Substitutions in a minibinder against fatty acid synthase alpha subunit Lsd1

Target, fatty acid synthase alpha subunit Lsd1: MSQQADSEKVALEYLAQQQAQSLVRQTGIGVDIELIADINIENETFIERNFTAAEQEYCWARPNPHASFAGKWCAKEAVIKAVSSADLEHEKVWVKGSAAPLIDIEITIGASGAPMVVLHGEAKEAVEKTGVTQIKVSISHIDKFAIATAIANMW

Starting minibinder: MDEREIARLARELLDEFDPEEDARLLAIFIIVVFAEYAERNGSPEEREAIYEFLFDVLEAGNEDDGEEIIRLVEEFKEEHPGLDFDFDDQ

Computed backbone of the complex, before any changes:
């Protein structure tokens, strides 16, 4: 009697845990496209506020630095959108106005040459509160545009 | 630019795009279109399946593997025949 009731409780708790994991497992997707010309890379203040030293060093070393900066800008915006999309609760992930400090969403280059996301400061703290554990990005260019996607998940 | 405008632009560029030229761009276009489709349908099960598929597409694009992207699309369509995608035509 008691042992059977305990076994049923454990089984029910296991099933409830499986259901809860399914409900918590959320994925967010963000997409951004920008005119490359709209990213003012000649404005030193704008660059210093929004890009890390490593990002700046990388972009200036590219054959088209303007496009490279625009690509990273698109990726940062896509990450913001993806994390917001993945949020299970009604609370805002970012500070009011979606003005997350973009310098804190660093876009680096992985070993394969693919872009990667490194979160710092306020962006890192905000994302940690959401349960998002992985953010992947992709960046490309077509015509006069930069385009990026980001996928944020909780697994 | 908002997501609806981005999807519209992506569809226009897709008509002129050669998928064999740039696997990363192909992956991004697929993600844009399928994500917009998933949002319109609203089913949690469909959204999750699409999003898992798009994660694989993103990774294949980042590996510059256009053949894998095409294979993933074909496999997804076989596994989900009830989903209707406007860009099945080449």
């Amino acid at each position: 009697m008691s042992q059977q009731a305990d076994s049923e409780k454990v089984a029910l708790e296991y099933l409830a845990q499986q259901q809860a994991q399914s409900l918590v497992r959320q994925t967010g997707i963000g997409v951004d496209i920008e005119l490359i010309a709209d990213i003012n890379i000649e404005n030193e203040t704008f660059i210093e506020r929004n890009f890390t030293a490593a990002e700046q060093e990388y972009c200036w070393a590219r054959p088209n630095p303007h496009a490279s900066f625009a690509g990273k800008w698109c990726a940062k915006e896509a990450v913001i959108k993806a994390v917001s999309s993945a949020d299970l609760e009604h609370e805002k992930v970012w500070v009011k106005g979606s003005a997350a400090p973009l310098i804190d969403i660093e876009i680096t280059i992985g070993a394969s040459g693919a872009p990667m996301v490194v979160l710092h400061g306020e962006a890192k703290e905000a994302v940690e509160k959401t349960g998002v554990t992985q953010i992947k990005v992709s960046i490309s260019h077509i015509d006069k545009f930069a385009i990026a996607t980001a996928i944020a998940n909780m697994w | 630019m908002d997501e609806r405008e981005i999807a519209r632009l992506a569809r226009e560029l897709l008509d002129e795009f050669d998928p064999e030229e740039d696997a990363r761009l192909l992956a991004i276009f697929i993600i844009v279109v399928f994500a917009e489709y998933a949002e319109r349908n609203g089913s949690p099960e469909e959204r999750e399946a699409i999003y898992e598929f798009l994660f694989d597409v993103l990774e294949a694009g980042n590996e510059d593997d256009g053949e894998e992207i095409i294979r993933l699309v074909e496999e997804f369509k076989e596994e989900h025949p009830g989903l209707d995608f406007d860009f099945d035509d080449q």

All structures and binding effects described here were computed, not measured.

1. In terms of predicted binding, Y51F made the binder inferior to the incumbent, the starting design. Y51, on binder helix 3, rested against target strand residues T27 and I29, and phenylalanine kept those partners. The missing hydroxyl may have suited the polar surroundings of the threonine, but the contacts did not explain the difference. Tyrosine stayed.

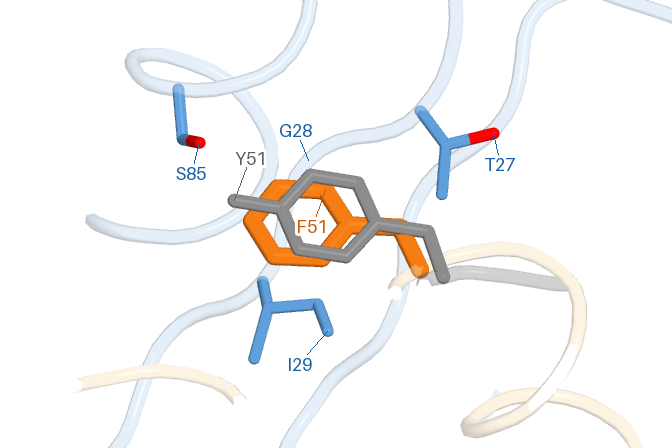
Y51F beside target T27, G28, I29 and S85, with the old side chain in gray, the new one in orange and the target residues in blue. The close-ups each come from a single predicted structure, whose polar contacts are dashed; the text follows the consensus of the predictions, so the two can differ.

2. Here E48L was examined, and computed binding was greatly diminished by it. E48, on binder helix 3, had only grazed target loop residue R25, and the leucine mutant could not be placed reliably on the target. The substitution removed a negative charge near an arginine, but so marginal a contact offered little explanation for so large a drop. The incumbent stood.

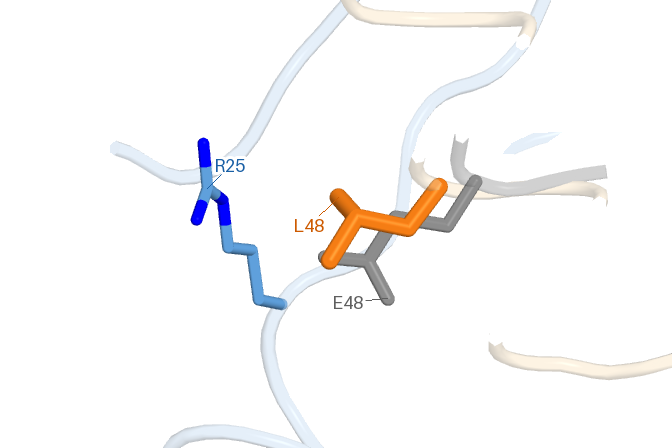
E48L near target R25, with the mutant laid onto the earlier design's pose.

3. Following R24L, the target was expected to be bound far worse than by the incumbent. R24, on binder helix 2, had lain against target strand residue I139, whereas with leucine no dependable binding arrangement emerged. Arginine offers a long aliphatic stem and a tip that donates hydrogen bonds, so a shorter, purely hydrophobic residue plausibly lacked the reach or polarity this site needed. Arginine was retained.

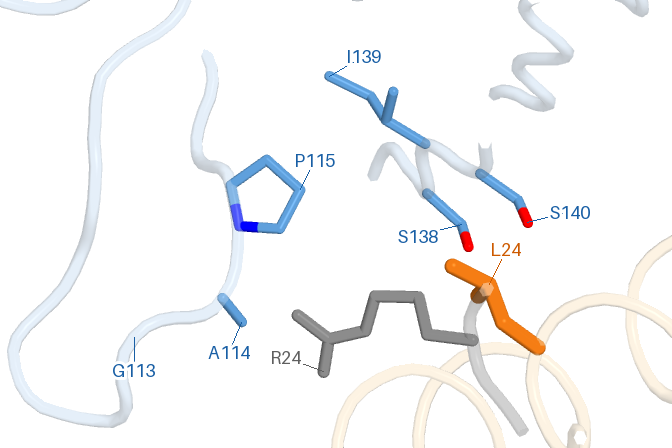
R24L with target G113, A114, P115, S138, I139 and S140.

4. For the R24E/E48A/L54D mutant, modelled affinity declined sharply. Binder E24 only skimmed target S138, I139 and S140, and binder A48 had no lasting contact. On helix 3, L54 had packed against target I29, but aspartate merely brushed I29 and I151. Binder M1 and I6 also lost target I33, and binder L9 lost target F145. Placing a carboxylate beside isoleucines was probably costly, as was removing the arginine, though the effects could not be separated. None of the substitutions was kept.

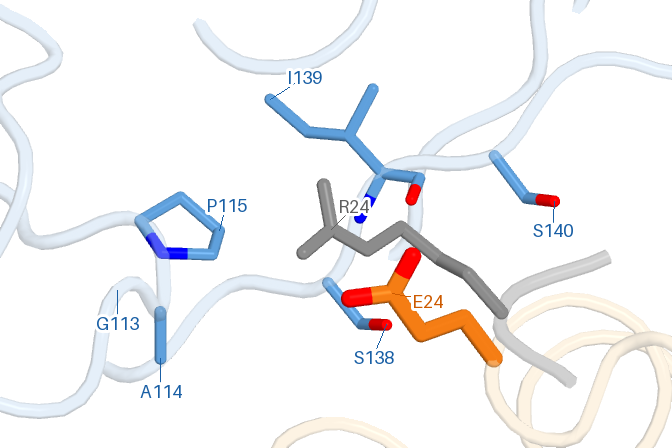
R24E with target G113, A114, P115, S138, I139 and S140.

5. Predicted binding of the target after F55W/E67D improved. F55, on binder helix 3, had covered target Q134, K136 and I151, and tryptophan kept these while extending to target N153 and W155. Binder E59 gained a salt bridge to target K136, although binder I28 lost target T149. Position 67, on binder helix 4, had no stable contact as either acid. The broader indole ring, suited to a mixed polar and hydrophobic surface, was the likelier contributor, but it was not tested alone. This mutant became the incumbent.

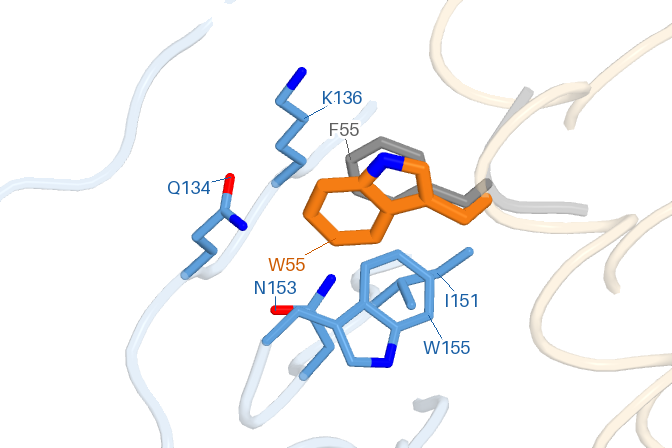
F55W with target Q134, K136, I151, N153 and W155.

6. As far as computed binding went, D22E/R24Q/I31A left the binder inferior to the incumbent. Binder loop residue 22 traded a faint touch on target S140 for one on H141. On helix 2, Q24 only grazed the target strand around I139, and A31 scarcely reached target I29 and T149, where isoleucine had packed. Binder F29, L54 and L58 also lost target I142, I29 and V137, respectively. Shortening the helix 2 side chains may have loosened the fit across the strands, and the mutant was dropped.

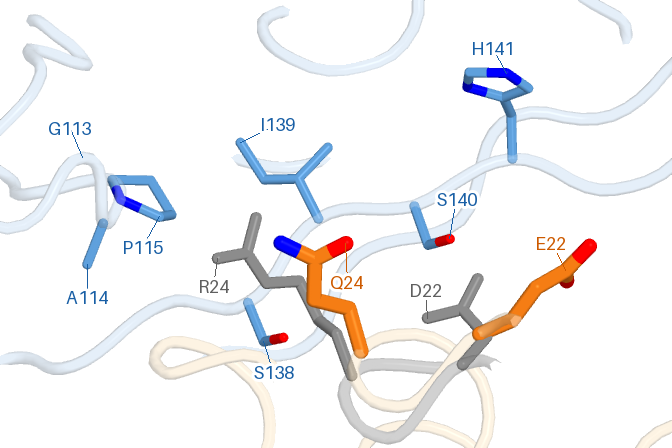
R24Q and D22E with target G113, A114, P115, S138, I139, S140 and H141.

7. Next V32A was examined, and modelled binding was enhanced by it. This helix 2 position sat against target V31 both before and after. The gains came elsewhere: binder R24 formed a hydrogen bond to the backbone of target G113, and binder I28 picked up target A148 and T149. The smaller side chain presumably let the helix settle closer to the strands, and alanine also favors helices more than beta-branched valine does. V32A was carried forward.

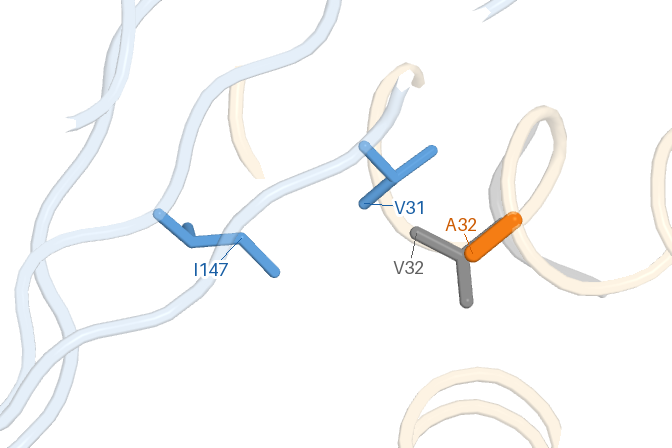
V32A with target V31 and I147.

8. Following F17V/E39Q/N41K, the target was predicted to be bound better than by the incumbent. Binder positions 17, in a loop, and 41, on helix 2, made no persistent target contact in either form. Binder E39 had brushed target helix residue S85, and glutamine added only a light touch on target I29. These contacts did not account for the gain, which might have reflected reduced negative charge or a change within the binder's own fold. All three substitutions entered the incumbent.

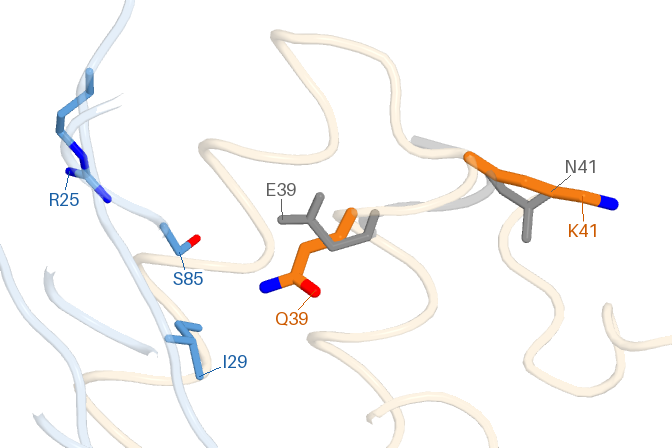
E39Q and N41K with target R25, I29 and S85.

9. For the M1I/A32R/L54W mutant, expected affinity fell steeply. Binder I1, at the N-terminus, still met target I33, R32 still met target V31, and W54 reached target T27 as well as I29. Packing shifted around them: binder I28 lost target S140, binder F29 lost target I142 while L13 gained it, and binder I31 moved from target T149 to I29. A long, charged residue where alanine had helped may have displaced helix 2, though the bulky tryptophan could also have contributed. The incumbent was unchanged.

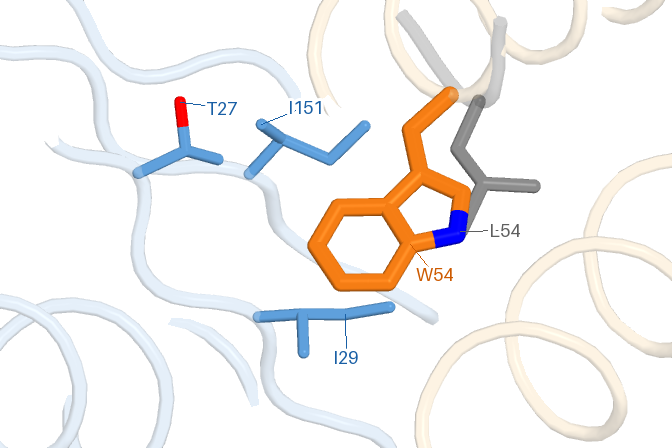
L54W with target T27, I29 and I151.

10. Computed binding after A27S/F29L remained comparable to the incumbent's. On binder helix 2, serine made a glancing contact with target S138, where alanine had made no steady one. F29 had packed against target I142 and I147, while leucine hardly reached I147. Binder L13 picked up target I142, which perhaps compensated by keeping that hydrophobic residue covered. The pair was not adopted.

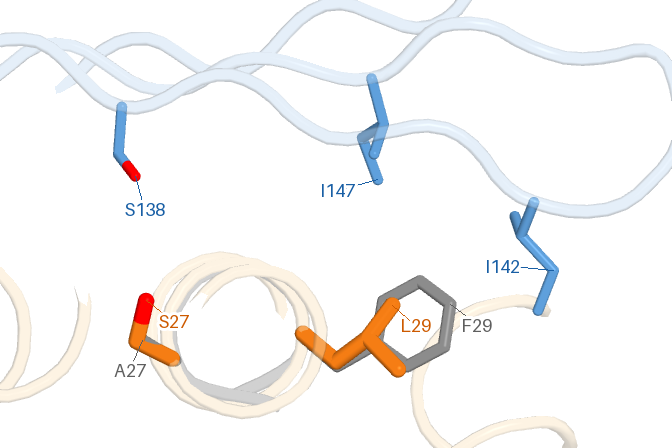
F29L and A27S with target S138, I142 and I147.

11. In terms of modelled binding, I6W/I28V/E59Y made the binder far inferior to the incumbent. I6, on binder helix 1, had contacted target V31 and I33. I28, on helix 2, had spanned target S138 to S140 and I147 to T149, and E59, on helix 3, had paired with target K136. The mutant gave no trustworthy placement from which to read new contacts. Crowding at 6, a gap at 28 and loss of the charge at 59 were all plausible causes, and the set was discarded.

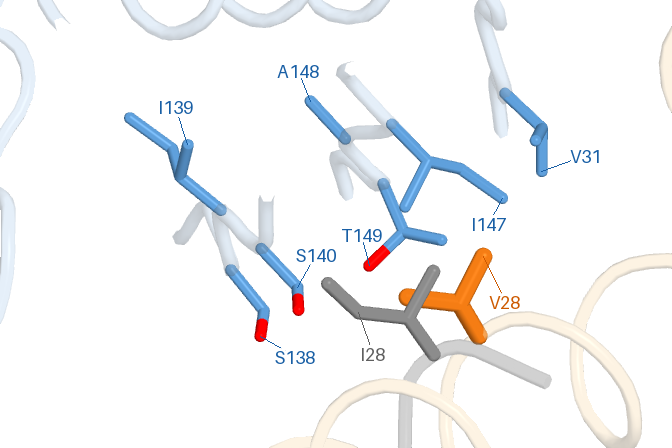
I28V with target V31, S138, I139, S140, I147, A148 and T149.

12. When I6M/R24Q was examined, predicted binding was greatly diminished. Binder M6 kept target V31 and I33 and added D32. Binder Q24, however, lost the hydrogen bond to the target G113 backbone and only skimmed S138 and I139. Binder L9 and L25 gained target I33 and I147, respectively, while binder F29 lost target I142. Glutamine's shorter reach was the natural suspect, given the earlier mutants lacking R24, although methionine could not be cleared. Neither substitution was kept.

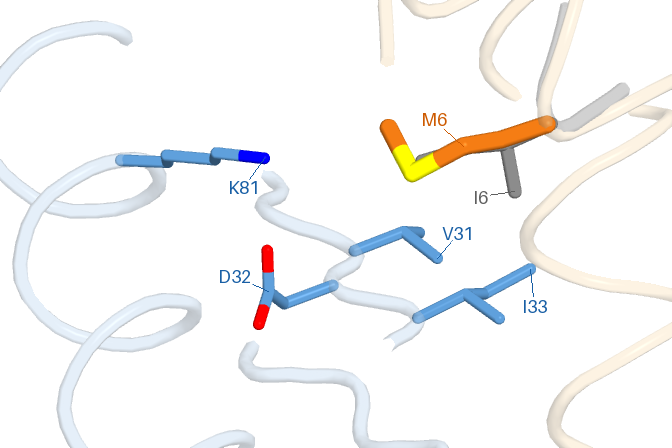
I6M with target V31, D32, I33 and K81.

13. Following A23P/E59D, the target was expected to be bound about as well as by the incumbent. Binder position 23 made no sustained target contact either way, and it lay at the start of helix 2, where proline is usually easier to accommodate than in mid-helix. Binder D59 preserved both the packing and the salt bridge with target K136, suggesting that the flexible lysine could reach a shorter acid. The incumbent stayed in place.

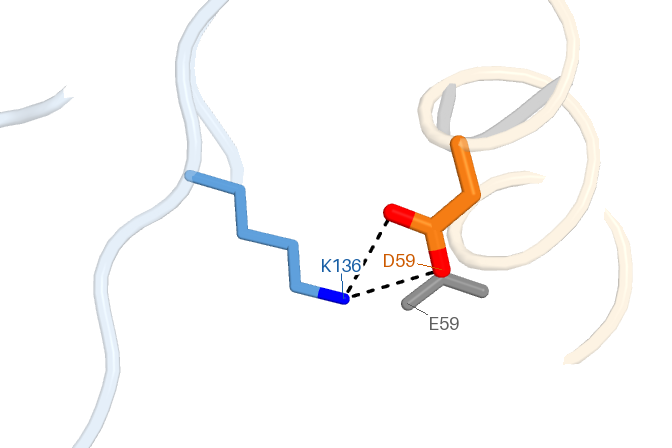
E59D with target K136.

14. For the E48L mutant, now made on the current incumbent, computed affinity held steady. Binder residue 48 exchanged its faint contact with target R25 for packing on target L23. Binder P44 gained target Q21, and binder E52 and W55 gained target W155, but binder D22 lost its hydrogen bond to target S140, so gains and losses may have cancelled. The same substitution had fared very badly in the starting design, so its effect evidently depended on the surrounding sequence. It was not carried forward.

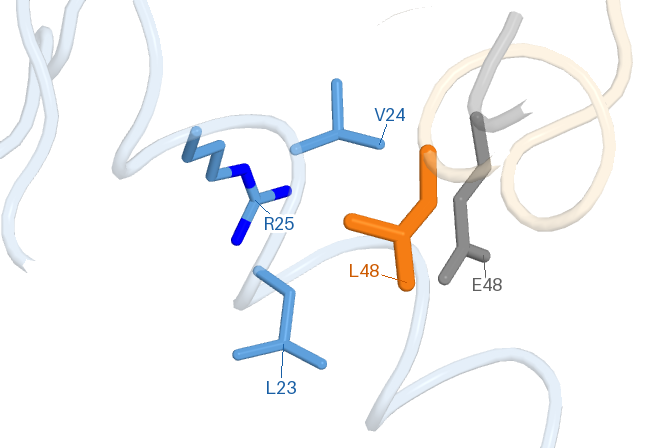
E48L with target L23, V24 and R25.

15. Modelled binding after R47Q/E59D remained comparable. Binder position 47, on helix 3, had no regular target partner as arginine or glutamine, and D59 again maintained the salt bridge to target K136. The hydrogen bond from binder D22 to target S140 disappeared without an evident penalty, which suggested that it was dispensable. The incumbent was retained.

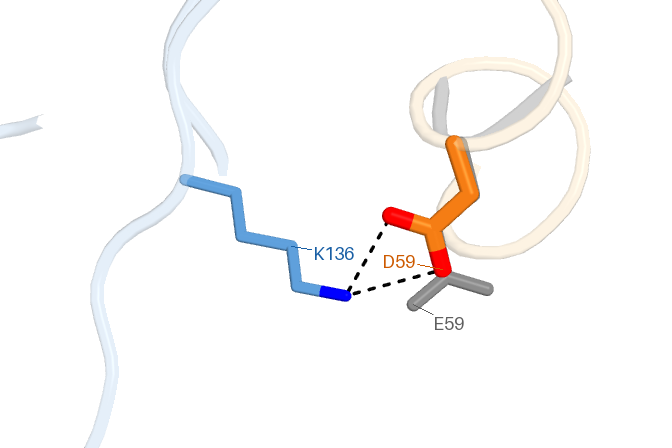
E59D beside target K136.

The best design overall was mutant 8, which carried F17V/V32A/E39Q/N41K/F55W/E67D. It had a confidently modelled interface and was predicted to bind far better than the starting design.

Final sequence: MDEREIARLARELLDEVDPEEDARLLAIFIIAVFAEYAQRKGSPEEREAIYEFLWDVLEAGNEDDGDEIIRLVEEFKEEHPGLDFDFDDQ

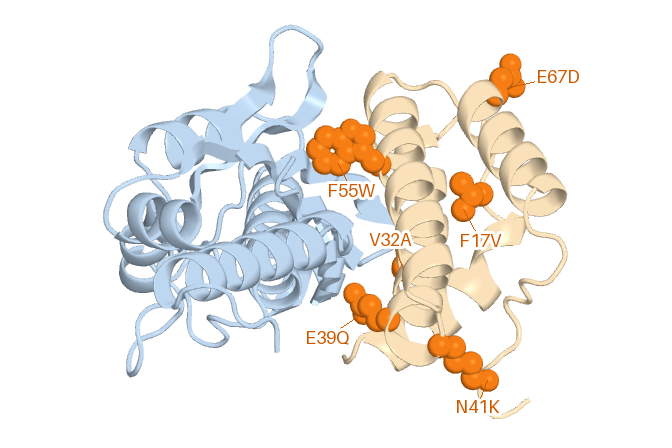
The whole final complex, with the target in pale blue, the binder in pale orange and the side chains that differ from the start as orange spheres.

For this target, the predictions favored a mostly hydrophobic helical face laid across its strands. On binder helix 2, that meant I28 over target S138 to S140 and I147 to T149, flanked by L25, F29 and I31, with a small alanine at 32 opposite target V31. On helix 3, they favored tyrosine over phenylalanine at 51, with L54 against target I29 and a broad aromatic at 55 beside L58 over target K136 and I151. Binder M1 and I6 covered target I33, although support for I6, I28, I31, L54 and W55 came only from contacts and combined substitutions.

Among polar residues, the predictions most consistently favored arginine at binder 24, within reach of the target G113 backbone, and accepted either acid at 59 opposite target K136. Binder E3 paired with target K81, and binder N62 hydrogen-bonded to target V137 and S138, but neither was varied. The clearest thing to avoid was replacing R24. The predictions also disfavored combinations that trimmed binder I28 or I31, replaced I6, removed the acid at 59, or put charge or extra bulk at 32 or 54.